Tuning a minibinder against an actinomycete helix-turn-helix protein

The starting design was a 93-residue minibinder that laid its first two helices against the strands and loops of its target, a helix-turn-helix domain-containing protein from Actinomycetes. All structures here were computed, and the effect of each edit was inferred from the predicted interface rather than measured.

Target sequence: MREQTPTLDEIRGWPATVSVVQAARALGISRATFYRLIAANQAPVRVIDFMTTKRVVTNSIIRLLEAE

Starting binder sequence: SKKDISKLSKEELQELLIVGFDIGLSEVLKKTDKDPEEVAKELAKDLAEAFKNGGKVKVKNPKIYKKAAKVMTDFFHKQGYEGFPLDFIFENQ

The binder's L17, I18, F21, A44 and L47 gathered around the target's F50 in a hydrophobic cluster. On either side, Q14 and D22 of the first helix hydrogen-bonded to target T52 and T17, respectively. On the second helix, E37 and E38 formed salt bridges with target R46, while K41 placed a positive charge close to that same arginine.

The first variant carried L17M and E37W, and was probably a stronger binder than the starting design. Methionine kept the leucine's contacts with target F50 and M51, where its flexible chain may have fitted more easily. Tryptophan gave up the salt bridge but still lay against target R46, and it hydrogen-bonded to the backbone of V47. Either edit could have supplied the gain. Both were kept in the template, the best design so far, from which each new variant was made.

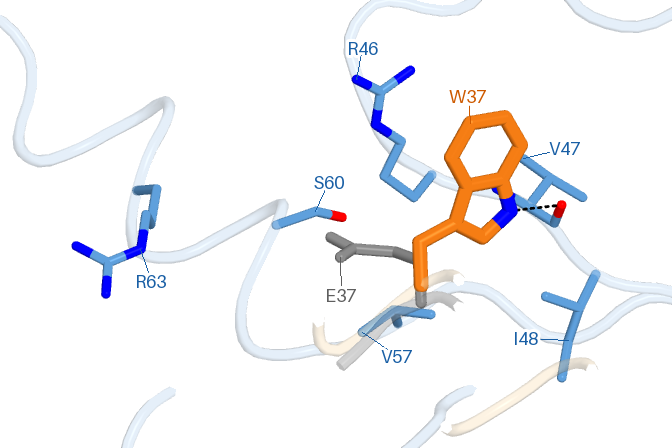
E37W beside target R46, V47 and V57, with the old side chain gray, the new one orange and target residues blue. Each close-up shows one of several predicted models, with close polar atoms joined by dashes; some don't hold up in repeat predictions, and the text doesn't count them.

Placing Q14H, F21I, D22E and K41E on the binder sent predicted binding far below the template's. The variant had no reliable placement, so only the old contacts offered clues. F21 had covered target I48 and F50, and D22 had bonded to T17 and, in this template, paired with R55. Losing the aromatic ring or lengthening the acid may have spoiled that fit.

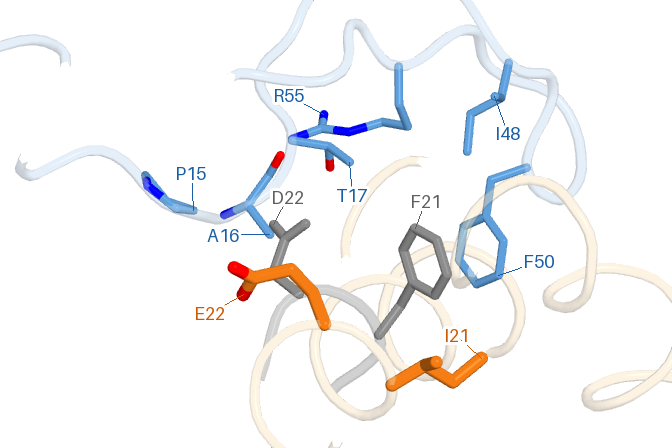
D22E and F21I, overlaid on the earlier pose, near target T17, I48, F50 and R55.

As far as modelled binding went, the combination of K10R, Q14Y, W37Y and K41R was highly detrimental, and the docking became uncertain. K10 had made no steady contact, but Q14, W37 and K41 had met target T52, V47 and I48, respectively. One possible cause was that a bulky tyrosine could not reproduce the glutamine's hydrogen bonds.

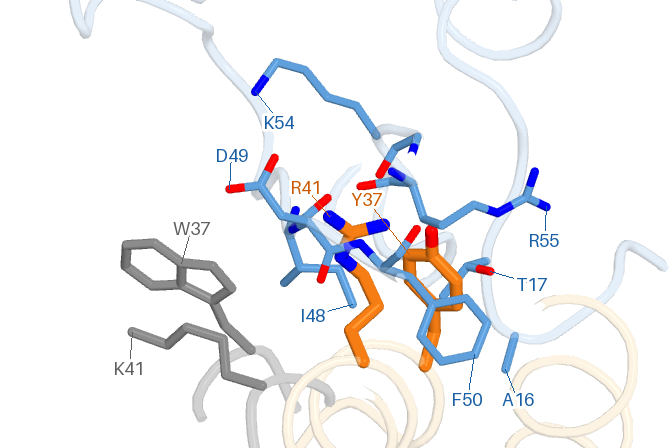
W37Y and K41R on the earlier pose, with target residues including I48, D49 and F50.

Versus the template, the variant with M17L, D22N, W37E and A69L was probably much the weaker binder. L17 reached target F50 but not M51, and N22 held T17 but lost the salt bridge to R55. E37 paired with target R63, while binder K41 left I48 and sat near the like charge of R46. L69, in the third helix, made no lasting target contact, so any effect it had was presumably indirect.

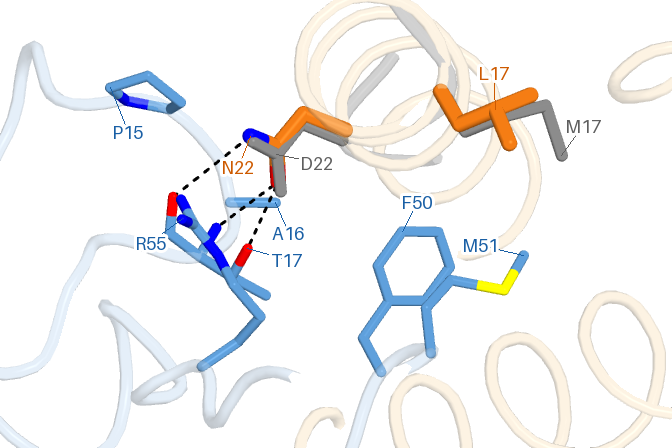
D22N and M17L with target T17, F50, M51 and R55.

With W37E and K41E on the binder, predicted binding was about level with the template, which was retained. Both glutamates formed salt bridges with target R46, and E37 also reached R63. Further salt bridges appeared nearby, but binder A40 and A44 lost their packing against target I48 and F50. Better charge pairing may have been offset by poorer hydrophobic contact.

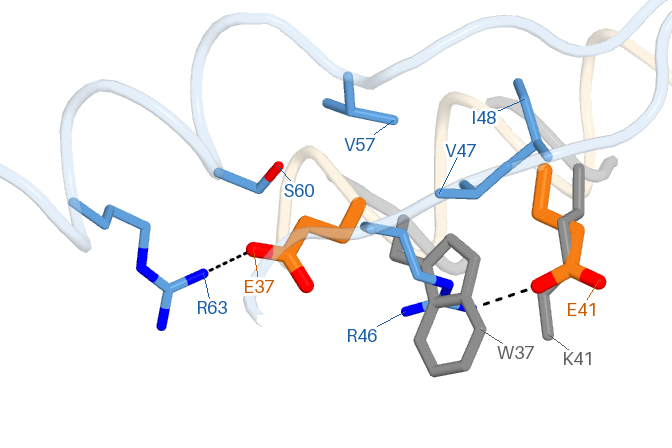
W37E and K41E with target R46, I48, S60 and R63.

For binding the target, Q14A, S26T, L29A and K41R were together predicted to be very harmful. No dependable complex emerged. Alanine could not supply the side-chain hydrogen bonds that Q14 had made to target T52, a plausible cause given that S26 had only grazed target A16 and L29 had no steady partner. The larger arginine beside target I48 may also have mattered.

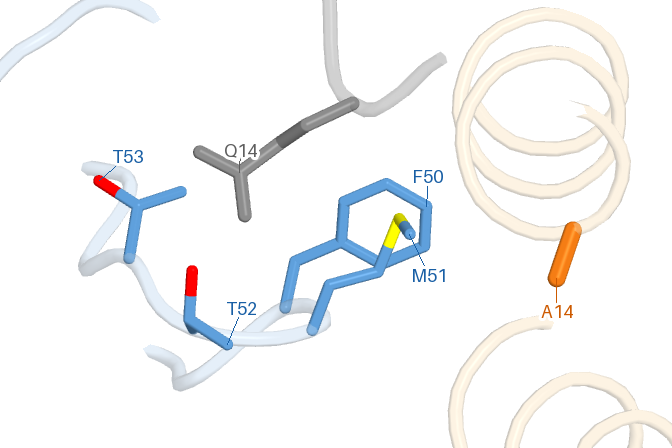
Q14A superimposed on the earlier pose, beside target M51, T52 and T53.

The variant bearing Q14L, F21Y, K41I and A44W probably bound far more weakly than the template, and its position was unresolved. Leucine removed the polar group facing target T52, while tyrosine and tryptophan added bulk beside target F50. Lost hydrogen bonds and crowding were both reasonable explanations.

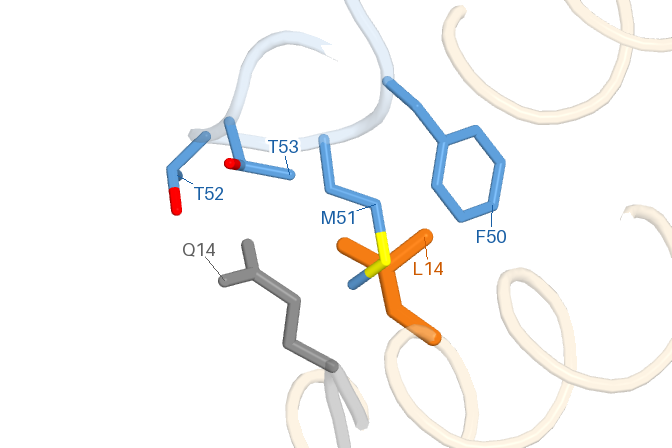
Q14L set onto the earlier pose, near target F50 through T53.

I18V and A40L on the binder brought computed binding sharply down from the template, leaving no trustworthy arrangement. I18 had rested on target F50 and R55, and A40 on I48. Both edits preserved hydrophobic character, which suggested that size mattered: valine may have left a gap, or leucine may have pushed the second helix away.

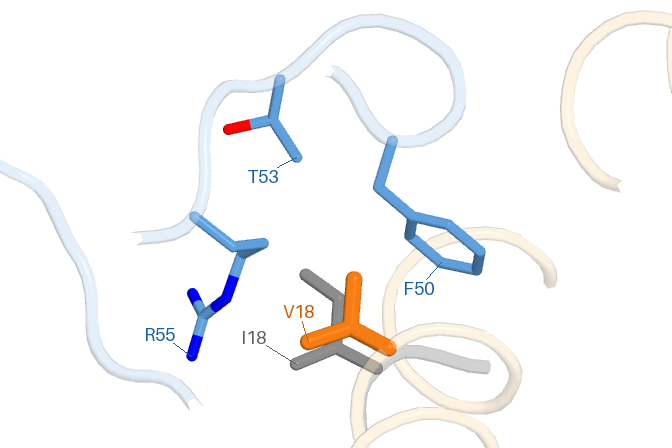
I18V with target F50, T53 and R55.

In terms of expected binding, the set K10H, L25Y, A44R and L47R was strongly detrimental. The binder could not be placed with confidence. A44 and L47 had both lain against target F50, and arginines there would have brought long, charged chains into a nonpolar cluster. Tyrosine also enlarged the side chain facing target A16.

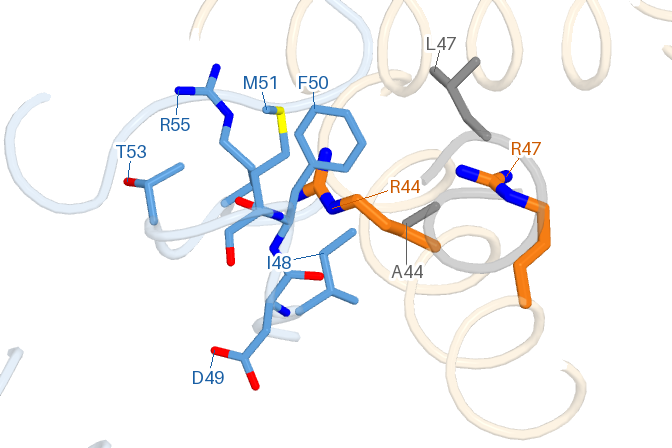
A44R and L47R, overlaid on the earlier pose, around target I48, D49, F50 and M51.

Compared with the template, the variant pairing Q14E with F21W was probably a much weaker binder. Yet E14 still hydrogen-bonded to target T52, and W21 kept I48 and F50 while extending to T17 and R55. The contacts did not explain the loss, although partly burying a charge or accommodating a larger ring could have carried a cost.

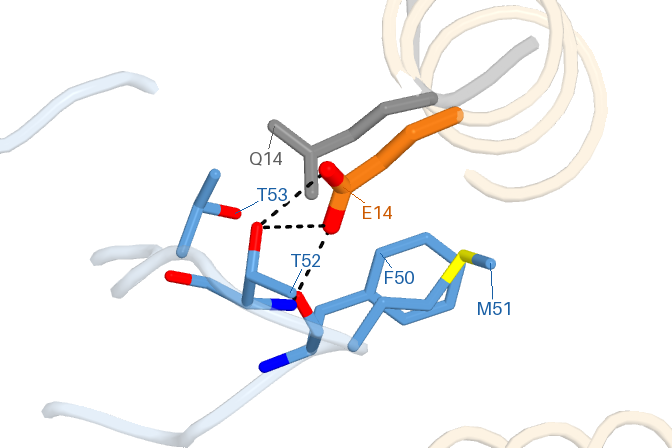
Q14E beside target M51, T52 and T53.

After K10Y and L25H, predicted binding fell well below the template's, and no clear binding mode remained. K10 had lacked a steady partner, whereas L25 had packed against target A16. Suspicion therefore fell more on the polar histidine, a poorer match for a methyl group, though the edits were not separated.

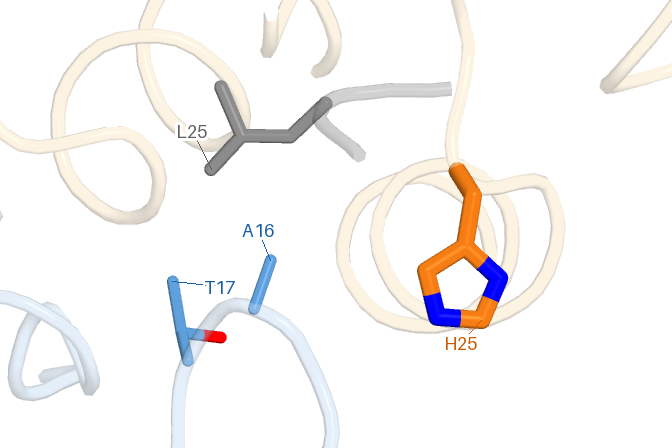
L25H on the earlier pose, next to target A16 and T17.

As far as predicted binding went, D22N with W37E was roughly neutral, and the template stood. N22 preserved the hydrogen bonds to target T17 without the salt bridge to R55, and E37 traded the bond to target V47 for a salt bridge with R46. The same pair had fared far worse alongside M17L and A69L, which implicated one or both of those edits.

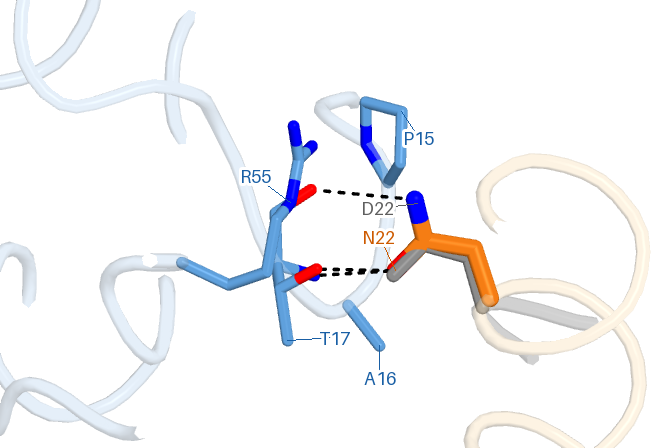
D22N with target P15, A16, T17 and R55.

The variant with M17Q, L25G and S26D was probably far weaker than the template and found no settled position. Glutamine put a polar amide where methionine had met target F50 and M51. Glycine removed the side chain covering target A16 and may have loosened the helix, while aspartate added a charge next door.

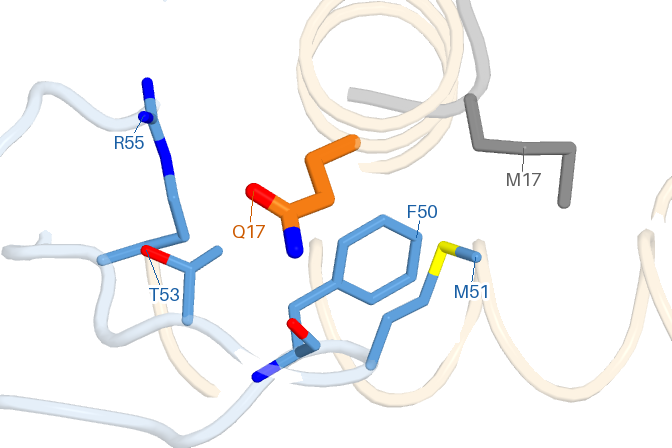
M17Q superimposed on the earlier pose, near target F50 and M51.

Introducing I18F and L47F lowered modelled binding steeply from the template and left the complex ill defined. Both original side chains had touched target F50. With binder F21 already there, the cluster may have had no room for more rigid aromatic rings.

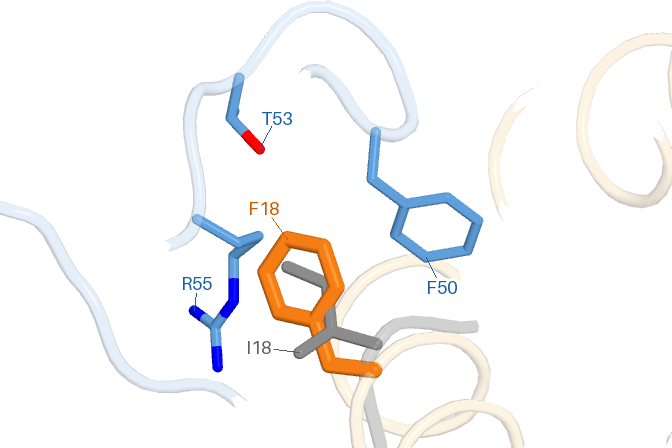
I18F beside target F50, T53 and R55.

The pair D22G and L29Y was predicted to be severely detrimental to binding, with no convincing placement. Glycine deleted the side chain that had engaged target P15, T17 and R55, and it generally destabilizes helices. That seemed the likelier cause, since L29 had made no regular contact, but the tyrosine could not be cleared.

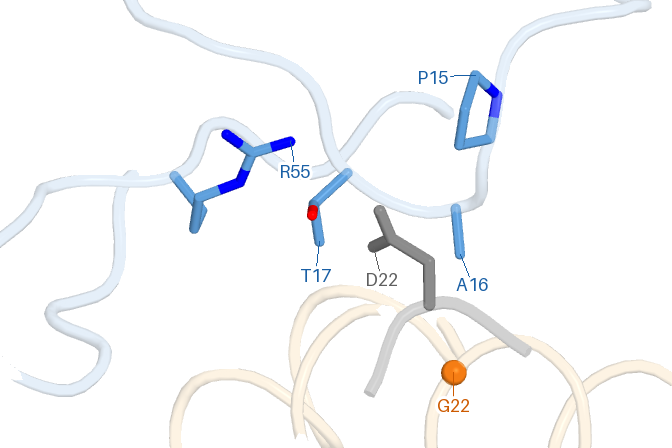
D22G set onto the earlier pose, with target P15, T17 and R55.

Against the template, the variant combining I18T, F21P, K41V and A44L was probably much the weaker binder. Its orientation was uncertain. Every edited residue had packed against target I48 or F50, and proline, besides removing an aromatic ring, was liable to distort the first helix.

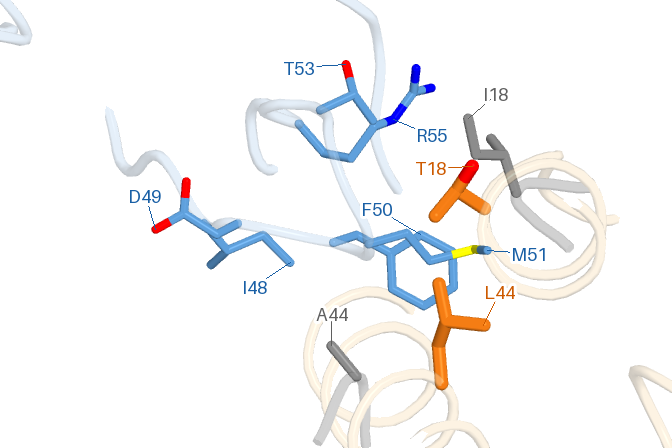
I18T and A44L, overlaid on the earlier pose, around target I48, F50 and R55.

With D22N, D35S, W37E and K41E on the binder, predicted binding rose above the template's. N22 kept the hydrogen bonds to target T17. E41 paired with target R46, while E37 paired with R63 and bonded to the backbone of S60, so each arginine had an acidic partner. Binder P36 also settled against target N59, although A40 and A44 lost their packing. S35, in the loop before the second helix, had no steady contact but may have helped cap that helix. Because W37E had been about neutral with either D22N or K41E, the gain could have come from the serine or from the combination. All four edits passed into the template.

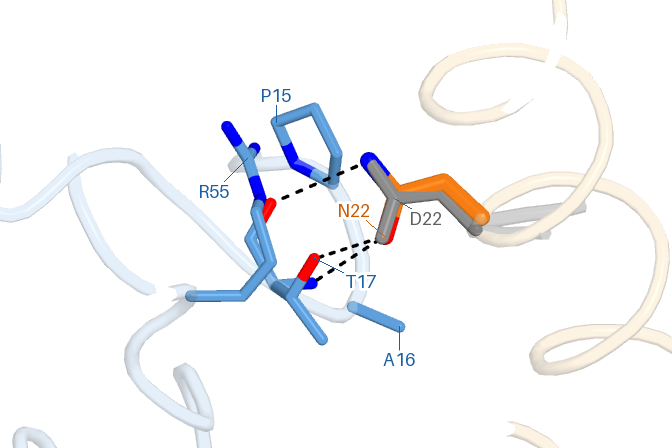
D22N near target P15, T17 and R55.

For expected binding, A44S with I64L was detrimental relative to this new template. Serine, like the alanine before it, only brushed target I48, D49 and F50, and L64 in the third helix had no stable contact. Binder F51 gained a contact with target M51, so the interface offered no clear reason for the decline.

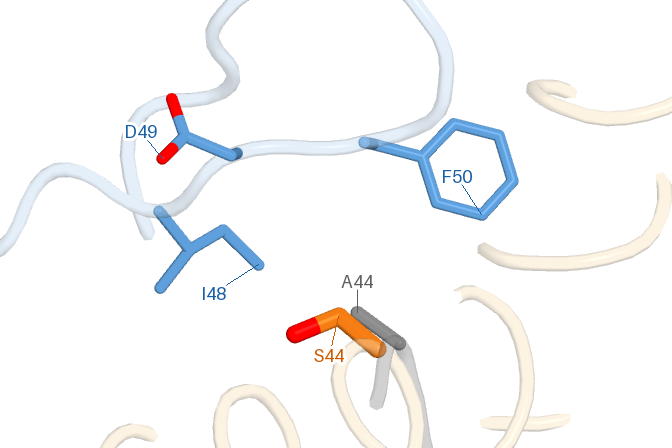
A44S with target I48, D49 and F50.

Versus the template, the variant with A44S, K63E and A68L was probably the stronger binder, and its edits were kept. S44 only skimmed target I48 and D49, and neither E63 nor L68 held a contact with the target. Elsewhere, binder E37 gained a hydrogen bond to target N59, and E41 packed against I48. Since A44S had appeared in both a loss and a gain, the third-helix edits may have made the difference, perhaps by adjusting how the second helix sat.

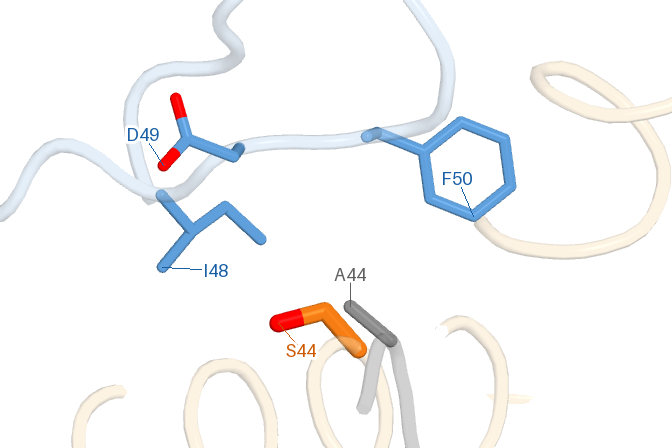
A44S beside target I48, D49 and F50.

This last variant was the best overall, with a confidently modelled interface and far better predicted binding than the start. It carried L17M, D22N, D35S, K41E, A44S, K63E and A68L, with position 37 restored to its original glutamate.

Final binder sequence: SKKDISKLSKEELQELMIVGFNIGLSEVLKKTDKSPEEVAEELSKDLAEAFKNGGKVKVKNPEIYKKLAKVMTDFFHKQGYEGFPLDFIFENQ

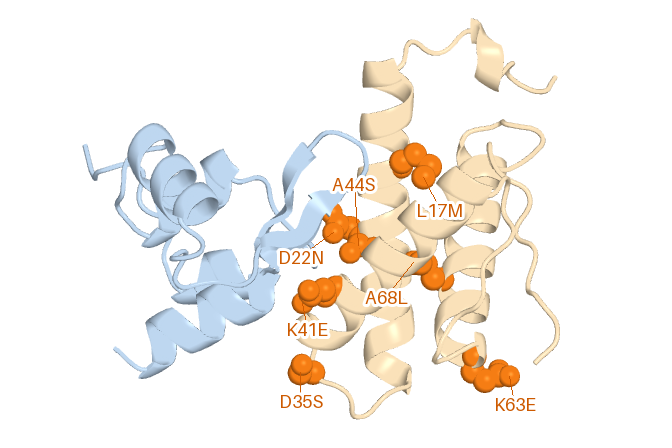
The final complex, with the target pale blue, the binder pale orange and side chains that differ from the start as orange spheres.

The predictions favored a closely fitted hydrophobic cluster around target F50, built from binder M17, I18, F21 and L47, with L25 covering target A16. Flanking it, they favored glutamine at 14 to hydrogen-bond with target T52, and a short asparagine or aspartate at 22 for target T17. On the second helix, the preferred design used glutamates at 37 and 41 to meet target R63 and R46, with small residues at 40 and 44. Although edits always came in groups, the predictions argued against adding charge or bulk around target F50, trimming the hydrophobic side chains there, replacing binder Q14, or putting glycine or proline into the first helix.